The target was the putative copper chaperone CopZ from Gemella: MKRFKIGGMGCTHCVRIIEETVSALDNVKSASVDFENKVLTVEYVEGEKVDEIIKAVEEIGYELTEI

The starting antibody Fv, with heavy and light chains each numbered sequentially, was: VH: QVQLQESGPGLVKPSETLSLTCTVSGGSIKYPVLLWGWIRQPPGKGLEWIGSIDYKGNTLYNPSLKSRVTISVDTSKNQFSLKMNSMTAADTAVYYCARMQGLREYDGSGYYYVQIKYWGQGTLVTVSS VL: QSALTQPPSVSGAPGQRVAISCTGSSANISDDNTVHWYQQLPRTAPKLLIYGDGNRQSGVPDRFSGSQSGTSASLVITGLQPEDEADYFCQSFDISLRALVFGTGTKVTVL

All structures and binding effects described here were computed, and none was measured.

## Round 1: heavy 113

Heavy Tyr113 to Ser was flagged as a large loss in predicted affinity. In the starting design, this CDR-H3 tyrosine lay against the target's Cys11, His13 and Ile17. The variant could not be placed reliably, but serine was probably too small to cover that surface. The starting design remained the template, the best design so far.

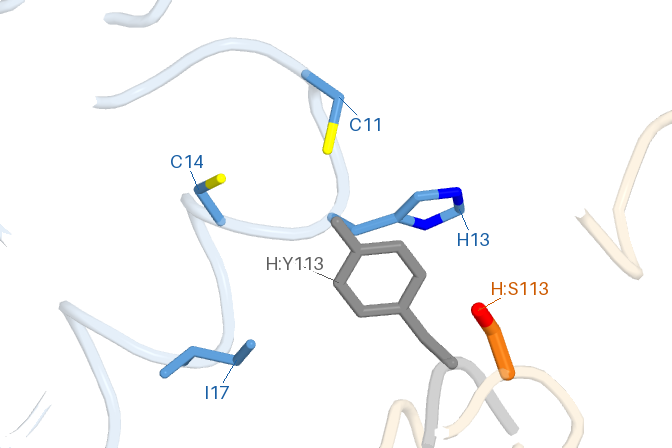
Heavy Tyr113 to Ser, with the old side chain gray, the new one orange, and target Cys11, His13, Cys14 and Ile17 blue. Each close-up shows one of several predicted models, with close polar atoms joined by dashes; the description keeps to bonds found in a majority of the models.

## Round 2: heavy 26 and 117

In this model, heavy Gly26 to Met with heavy Lys117 to Arg left binding about the same. Gly26 had only grazed target Glu59, and methionine found no lasting contact. Lys117 had brushed target Ile60, while arginine, with the same charge, brushed Ile60 and Gly61. Neither substitution was kept.

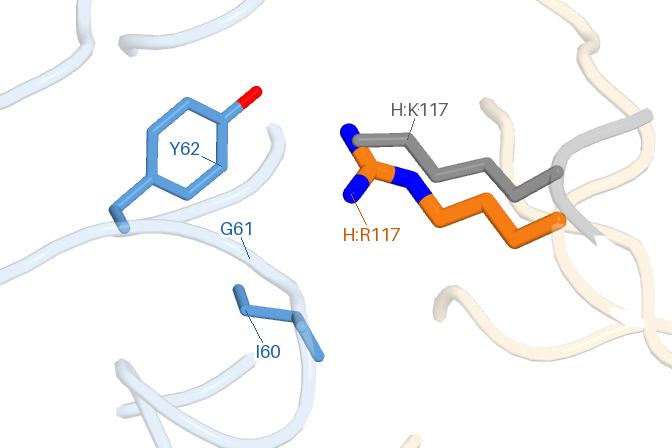
Heavy Lys117 to Arg near target Ile60, Gly61 and Tyr62.

## Round 3: heavy 32 and light 51

Introduced into the template, heavy Pro32 to Ala and light Tyr51 to Ile produced no net change in predicted binding. Pro32 in CDR-H1 had rested on target Ala24, whereas alanine only skimmed Glu20 and Ala24. In the light framework, isoleucine gave up a faint contact with target Gly8. These contacts seemed peripheral, and the template stood.

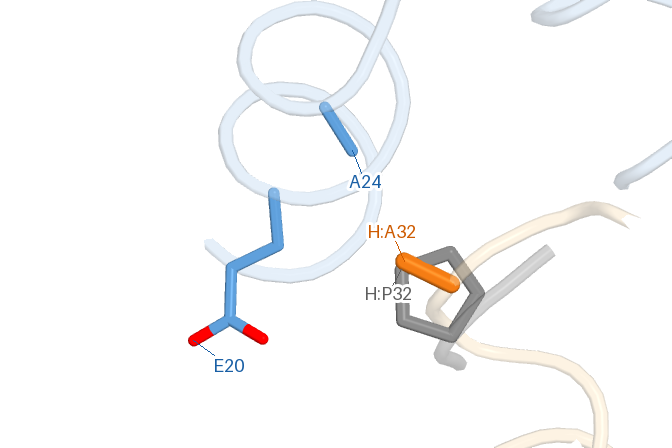
Heavy Pro32 to Ala beside target Glu20 and Ala24.

## Round 4: heavy 27

The prediction for heavy Gly27 to Glu was strongly affinity-reducing, and it was discarded. The glycine had lain at the edge of target Glu59, and the variant gave no dependable pose. A second carboxylate may have repelled Glu59, or CDR-H1 may have needed glycine's backbone freedom.

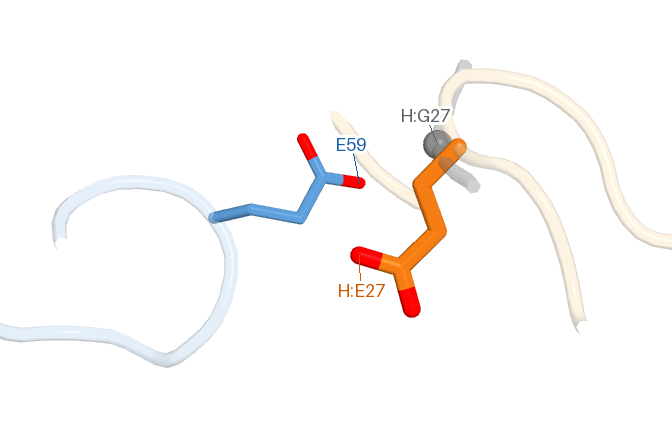
Heavy Gly27 to Glu near target Glu59, laid onto the earlier design's pose.

## Round 5: heavy 31

The heavy Tyr31 to Lys variant was predicted to lower affinity sharply and was dropped. The CDR-H1 ring had packed against Ala56 and Glu59 on a target helix. Although lysine could in principle pair with Glu59, no trustworthy complex emerged, suggesting that charge could not replace a broad, rigid ring.

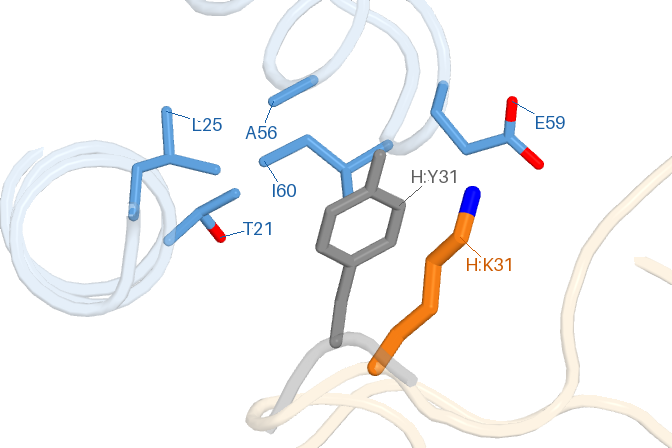
Heavy Tyr31 to Lys, laid onto the earlier pose, with target Thr21, Leu25, Ala56, Glu59 and Ile60.

## Round 6: heavy 101

Heavy Gln101 to Ser registered a steep fall in computed affinity. The CDR-H3 glutamine had packed against target Ile60 and hydrogen-bonded to its backbone. The variant's placement was uncertain, but serine, though also polar, probably lacked the reach to do either. Gln101 stayed.

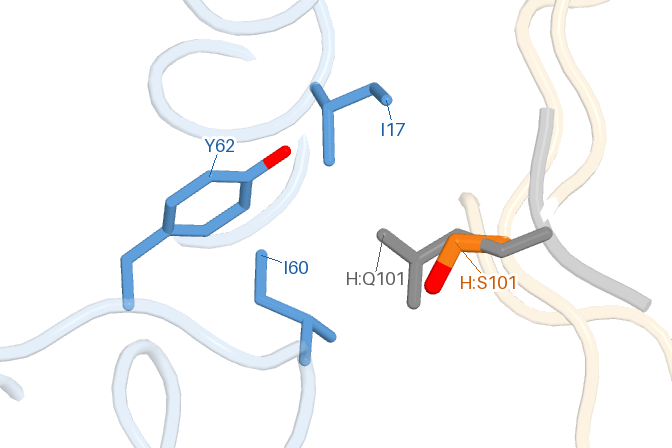
Heavy Gln101 to Ser with target Ile17, Ile60 and Tyr62.

## Round 7: heavy 31

In the model, heavy Tyr31 to Thr appeared to bind far less well, and it was set aside. Again no reliable pose was found. Threonine retained a hydroxyl, but on a short, branched side chain that presumably could not span target Ala56 and Glu59.

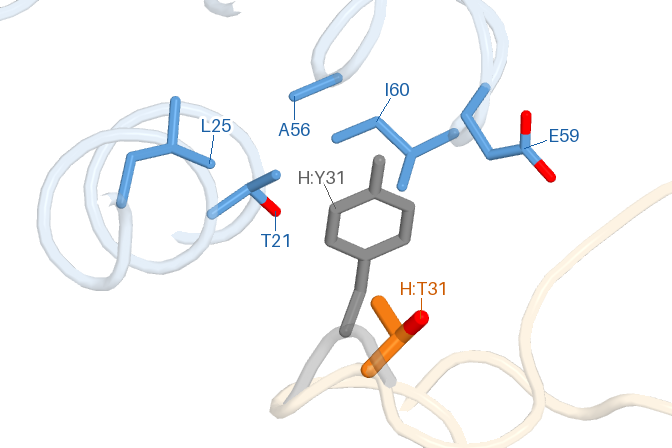
Heavy Tyr31 to Thr, laid onto the earlier pose, with target Thr21, Leu25, Ala56, Glu59 and Ile60.

## Round 8: heavy 113

Placed in the template, heavy Tyr113 to Trp produced a gain in predicted binding. The indole packed on target His13 and Ile17, though no longer on Cys11. Together with the serine result, this suggested a site that favored a broad aromatic face.

Contacts also shifted elsewhere and may have contributed. Heavy Tyr31 gained a hydrogen bond to target Glu59 and packing on Ile60. Heavy Arg99 bonded to the Ile60 backbone, while heavy Gln101 lost its hold on that residue. Trp113 entered the template.

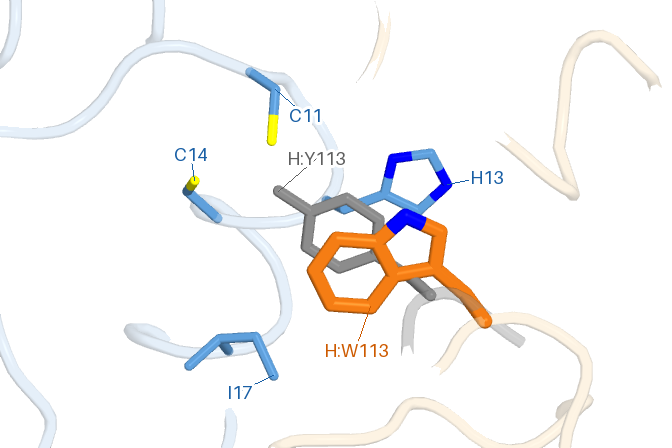
Heavy Tyr113 to Trp with target Cys11, His13, Cys14 and Ile17.

## Round 9: heavy 28 and 101

The prediction for heavy Ser28 to Arg with heavy Gln101 to Tyr was affinity-enhancing. Ser28 had scarcely reached target Glu59, but arginine formed a salt bridge with it, despite sitting near the like charge of target Lys55. Gln101 had by then packed only on target Ile17. Tyrosine covered Ile17, Ile60 and Tyr62 and hydrogen-bonded to the Ile60 backbone, as suited a largely nonpolar patch with a polar edge. Heavy Leu34 also settled against Ile60. Both substitutions were carried forward, their separate shares unknown.

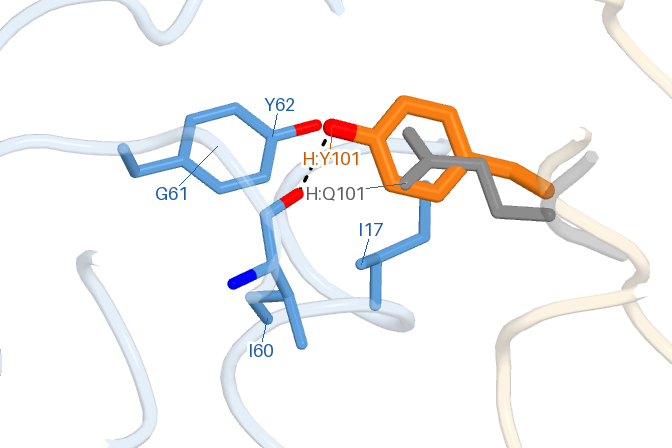
Heavy Gln101 to Tyr with target Ile17, Ile60, Gly61 and Tyr62.

## Round 10: heavy 28 and 112

The variant combining heavy Arg28 to Ser and heavy Tyr112 to Met was predicted to bind much more weakly. The return to serine removed the salt bridge to target Glu59, along with the proximity to Lys55. Tyr112 in CDR-H3 had packed on target His13 and hydrogen-bonded to Arg16, and methionine made only glancing contact with either. Heavy Tyr106 also lost its bond to Arg16. Either substitution could have been responsible, and neither was retained.

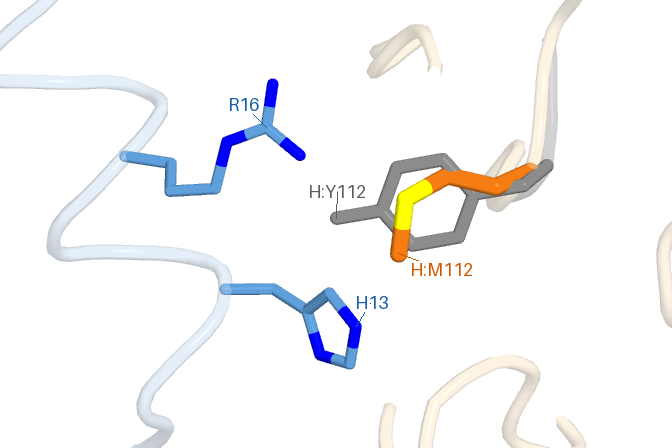
Heavy Tyr112 to Met with target His13 and Arg16.

## Round 11: heavy 117

Heavy Lys117 to Gln was flagged as a rise in predicted affinity. The lysine, near the end of CDR-H3, had merely brushed target Gly61, whereas glutamine hydrogen-bonded to the Ile60 backbone. Since arginine had made no such bond in round 2, a neutral amide seemed a better fit for this helix end than a long cation. Gln117 joined the template.

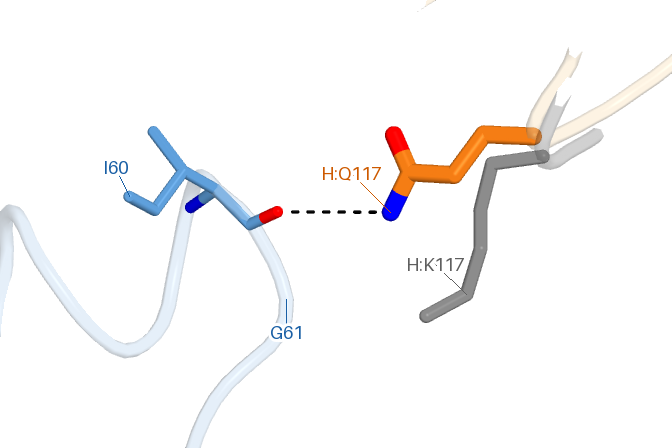
Heavy Lys117 to Gln beside target Ile60 and Gly61.

## Round 12: heavy 34 and 106

In this model, heavy Leu34 to Glu with heavy Tyr106 to Ala left the binder worse at binding. Leu34 in CDR-H1 had packed on target Ile60. Glutamate only grazed Ile60 and Glu59, nonpolar and acidic neighbors that were unlikely to welcome it. Alanine gave up the packing and hydrogen bond of Tyr106 with target Arg16. The heavy Arg28 salt bridge and heavy Gln117 hydrogen bond also disappeared, so the loss had no single clear source. The pair was rejected.

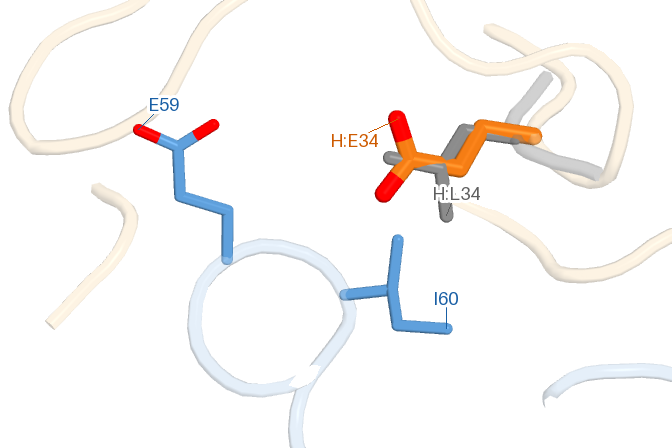
Heavy Leu34 to Glu near target Glu59 and Ile60.

## Round 13: heavy 31

Introduced into the template, heavy Tyr31 to Arg produced a large loss in predicted binding. The tyrosine had packed on target Thr21, Ala56, Glu59 and Ile60 and hydrogen-bonded to Glu59. Arginine kept Ala56 and Ile60 and formed a salt bridge with Glu59, but missed Thr21. Heavy Pro32 and Val33 gained packing on target Ala24 and Glu20, while heavy Leu103 left Ile17. As with lysine, a complementary charge apparently could not make up for the ring's fit. Tyr31 stayed.

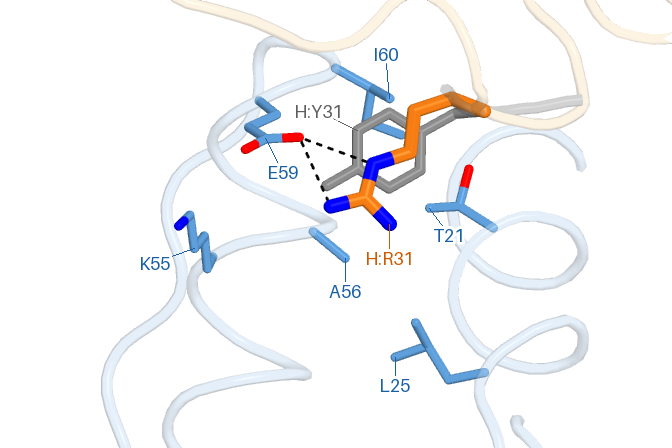
Heavy Tyr31 to Arg with target Thr21, Leu25, Lys55, Ala56, Glu59 and Ile60.

## Round 14: heavy 103

Heavy Leu103 to Tyr was computed to be strongly affinity-reducing and was not kept. The CDR-H3 leucine had nestled against target His13, Arg16 and Ile17, but tyrosine lost Ile17. Although heavy Val33 gained packing on target Ile60, heavy Tyr106 and Tyr112 both lost their bonds to Arg16, and Tyr112 came off His13. The larger ring had probably crowded its neighbors out of position.

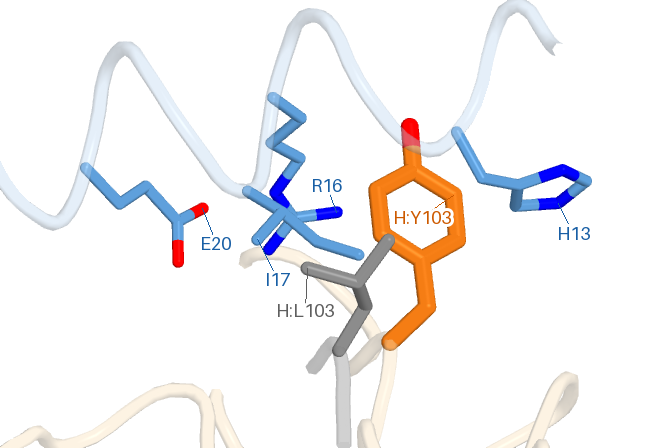
Heavy Leu103 to Tyr with target His13, Arg16, Ile17 and Glu20.

## Round 15: heavy 112 and light 34

The variant with heavy Tyr112 to Thr and light Thr34 to Arg was classed as affinity-lowering in the prediction. Threonine lost the ring's packing on target His13 and its bond to Arg16. In CDR-L1, arginine touched His13 as faintly as its predecessor had. Heavy Arg28 and Pro32 gained packing, but hydrogen bonds from heavy Tyr106 to Arg16 and from the light Asp32 backbone to His13 vanished, and heavy Trp113 left target Ile17. Removing Tyr112 was the likelier cause, though it was not tested alone. The template was unchanged.

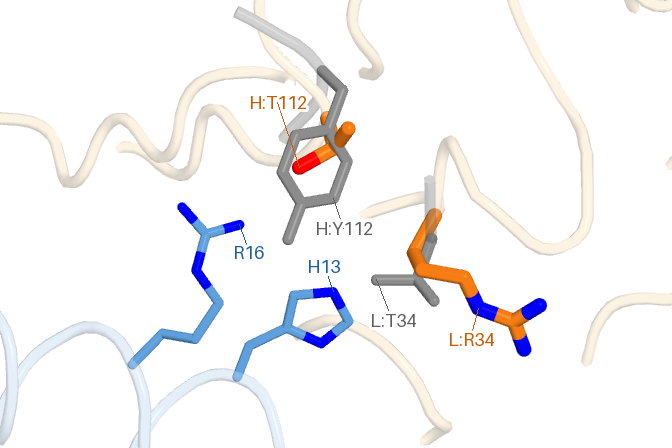
Heavy Tyr112 to Thr and light Thr34 to Arg with target His13 and Arg16.

## Round 16: heavy 31 and 101

Heavy Tyr31 to Phe with heavy Tyr101 to Val registered a large drop in predicted affinity. Phenylalanine preserved the tyrosine's packing but had no hydroxyl for target Glu59. Valine kept only target Ile17, losing Ile60, Tyr62 and the backbone bond. Heavy Arg99 and Tyr106 also lost bonds to Ile60 and Arg16, and new contacts from heavy Pro32 and light Tyr51 evidently did not compensate. The result echoed the poor showing of serine at heavy 101, but left the worth of the Tyr31 hydroxyl unresolved. Both tyrosines stayed.

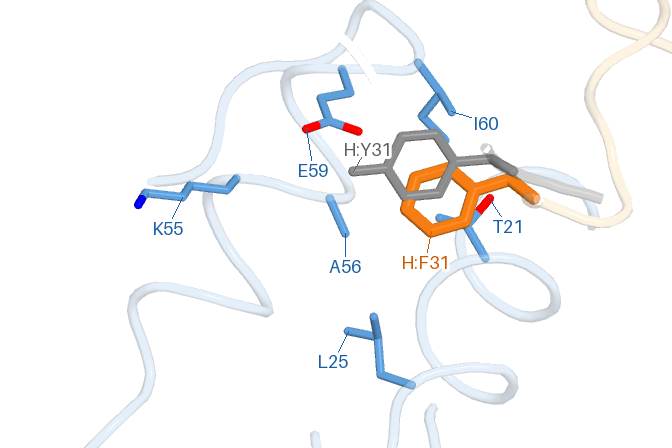
Heavy Tyr31 to Phe with target Thr21, Leu25, Lys55, Ala56, Glu59 and Ile60.

## Round 17: heavy 99 and 106

In the model, heavy Arg99 to Ser with heavy Tyr106 to Phe appeared to bind neither better nor worse. Serine abandoned the arginine's hydrogen bonds to the backbone of target Glu59 and Ile60. Phenylalanine still packed on target Arg16, without the hydrogen bond. Either these bonds were worth little, or new packing of heavy Arg28 on target Lys55 and Glu59 offset them. The pair was not adopted.

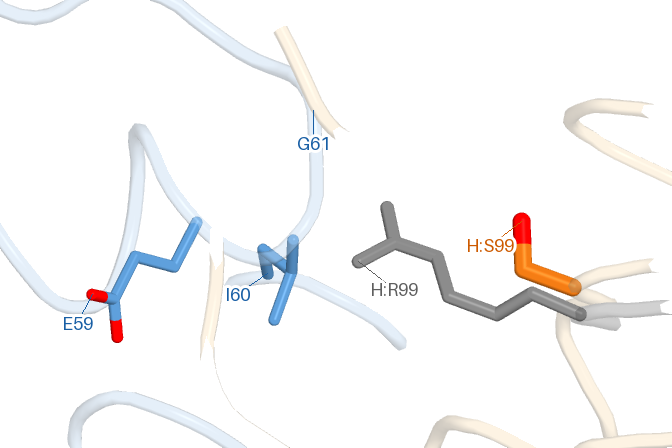
Heavy Arg99 to Ser near target Glu59, Ile60 and Gly61.

## Round 18: heavy 31 and light 34

Built into the template, heavy Tyr31 to Leu and light Thr34 to Val produced a large loss in computed binding. Leucine only skimmed target Glu59 and Ile60, and valine lost a marginal contact with target His13. Heavy Tyr101 came off target Tyr62, and heavy Trp113 traded Ile17 for Cys11, while heavy Arg28 and Pro32 gained some packing. The earlier results at heavy 31 made the missing ring the probable cause. Neither substitution was kept.

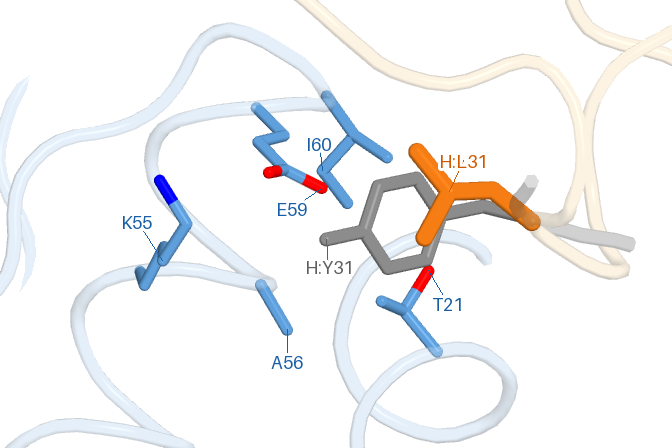
Heavy Tyr31 to Leu with target Thr21, Lys55, Ala56, Glu59 and Ile60.

## The design and its target

The best design was the template from round 11, carrying heavy Ser28 to Arg, Gln101 to Tyr, Tyr113 to Trp and Lys117 to Gln. It had a confidently modelled interface and was predicted to bind far better than the starting design.

Its sequence was: VH: QVQLQESGPGLVKPSETLSLTCTVSGGRIKYPVLLWGWIRQPPGKGLEWIGSIDYKGNTLYNPSLKSRVTISVDTSKNQFSLKMNSMTAADTAVYYCARMYGLREYDGSGYYWVQIQYWGQGTLVTVSS VL: QSALTQPPSVSGAPGQRVAISCTGSSANISDDNTVHWYQQLPRTAPKLLIYGDGNRQSGVPDRFSGSQSGTSASLVITGLQPEDEADYFCQSFDISLRALVFGTGTKVTVL

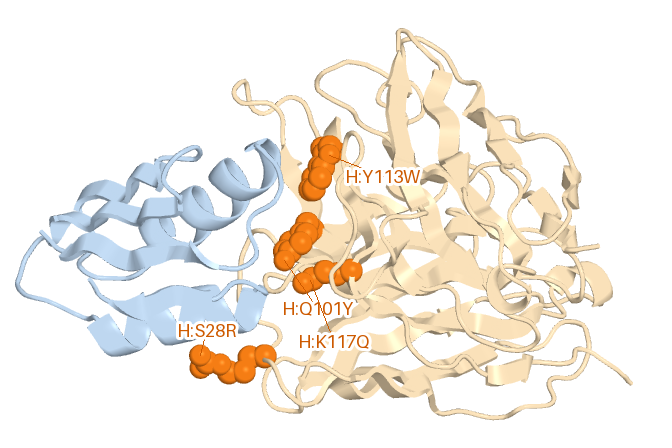
The final complex, with the target pale blue, the binder pale orange, and side chains differing from the start as orange spheres.

The predictions favored a binder that covered two helical patches of CopZ, chiefly through the heavy chain. At target His13, Arg16 and Ile17, they favored tryptophan at heavy 113, the compact leucine at heavy 103 and, less certainly, tyrosine at heavy 112. The light chain lined the edge, with Asp32, Tyr51 and Asn55 meeting target His13, Cys11 and Gly10.

Around target Glu59 and Ile60, they favored tyrosine at heavy 31, where every variant fared far worse, and a neutral amide at heavy 117. Tyrosine at heavy 101, bridging the two patches, and arginine at heavy 28, paired with Glu59, were favored together. The hydrogen bonds of heavy Arg99 and Tyr106 appeared more dispensable.

The changes to avoid, on these predictions, were small side chains at heavy 101 or 113, a bulky ring at heavy 103, acidic residues near target Glu59, and trading the ring at heavy 31 for a positive charge, even one that formed a salt bridge.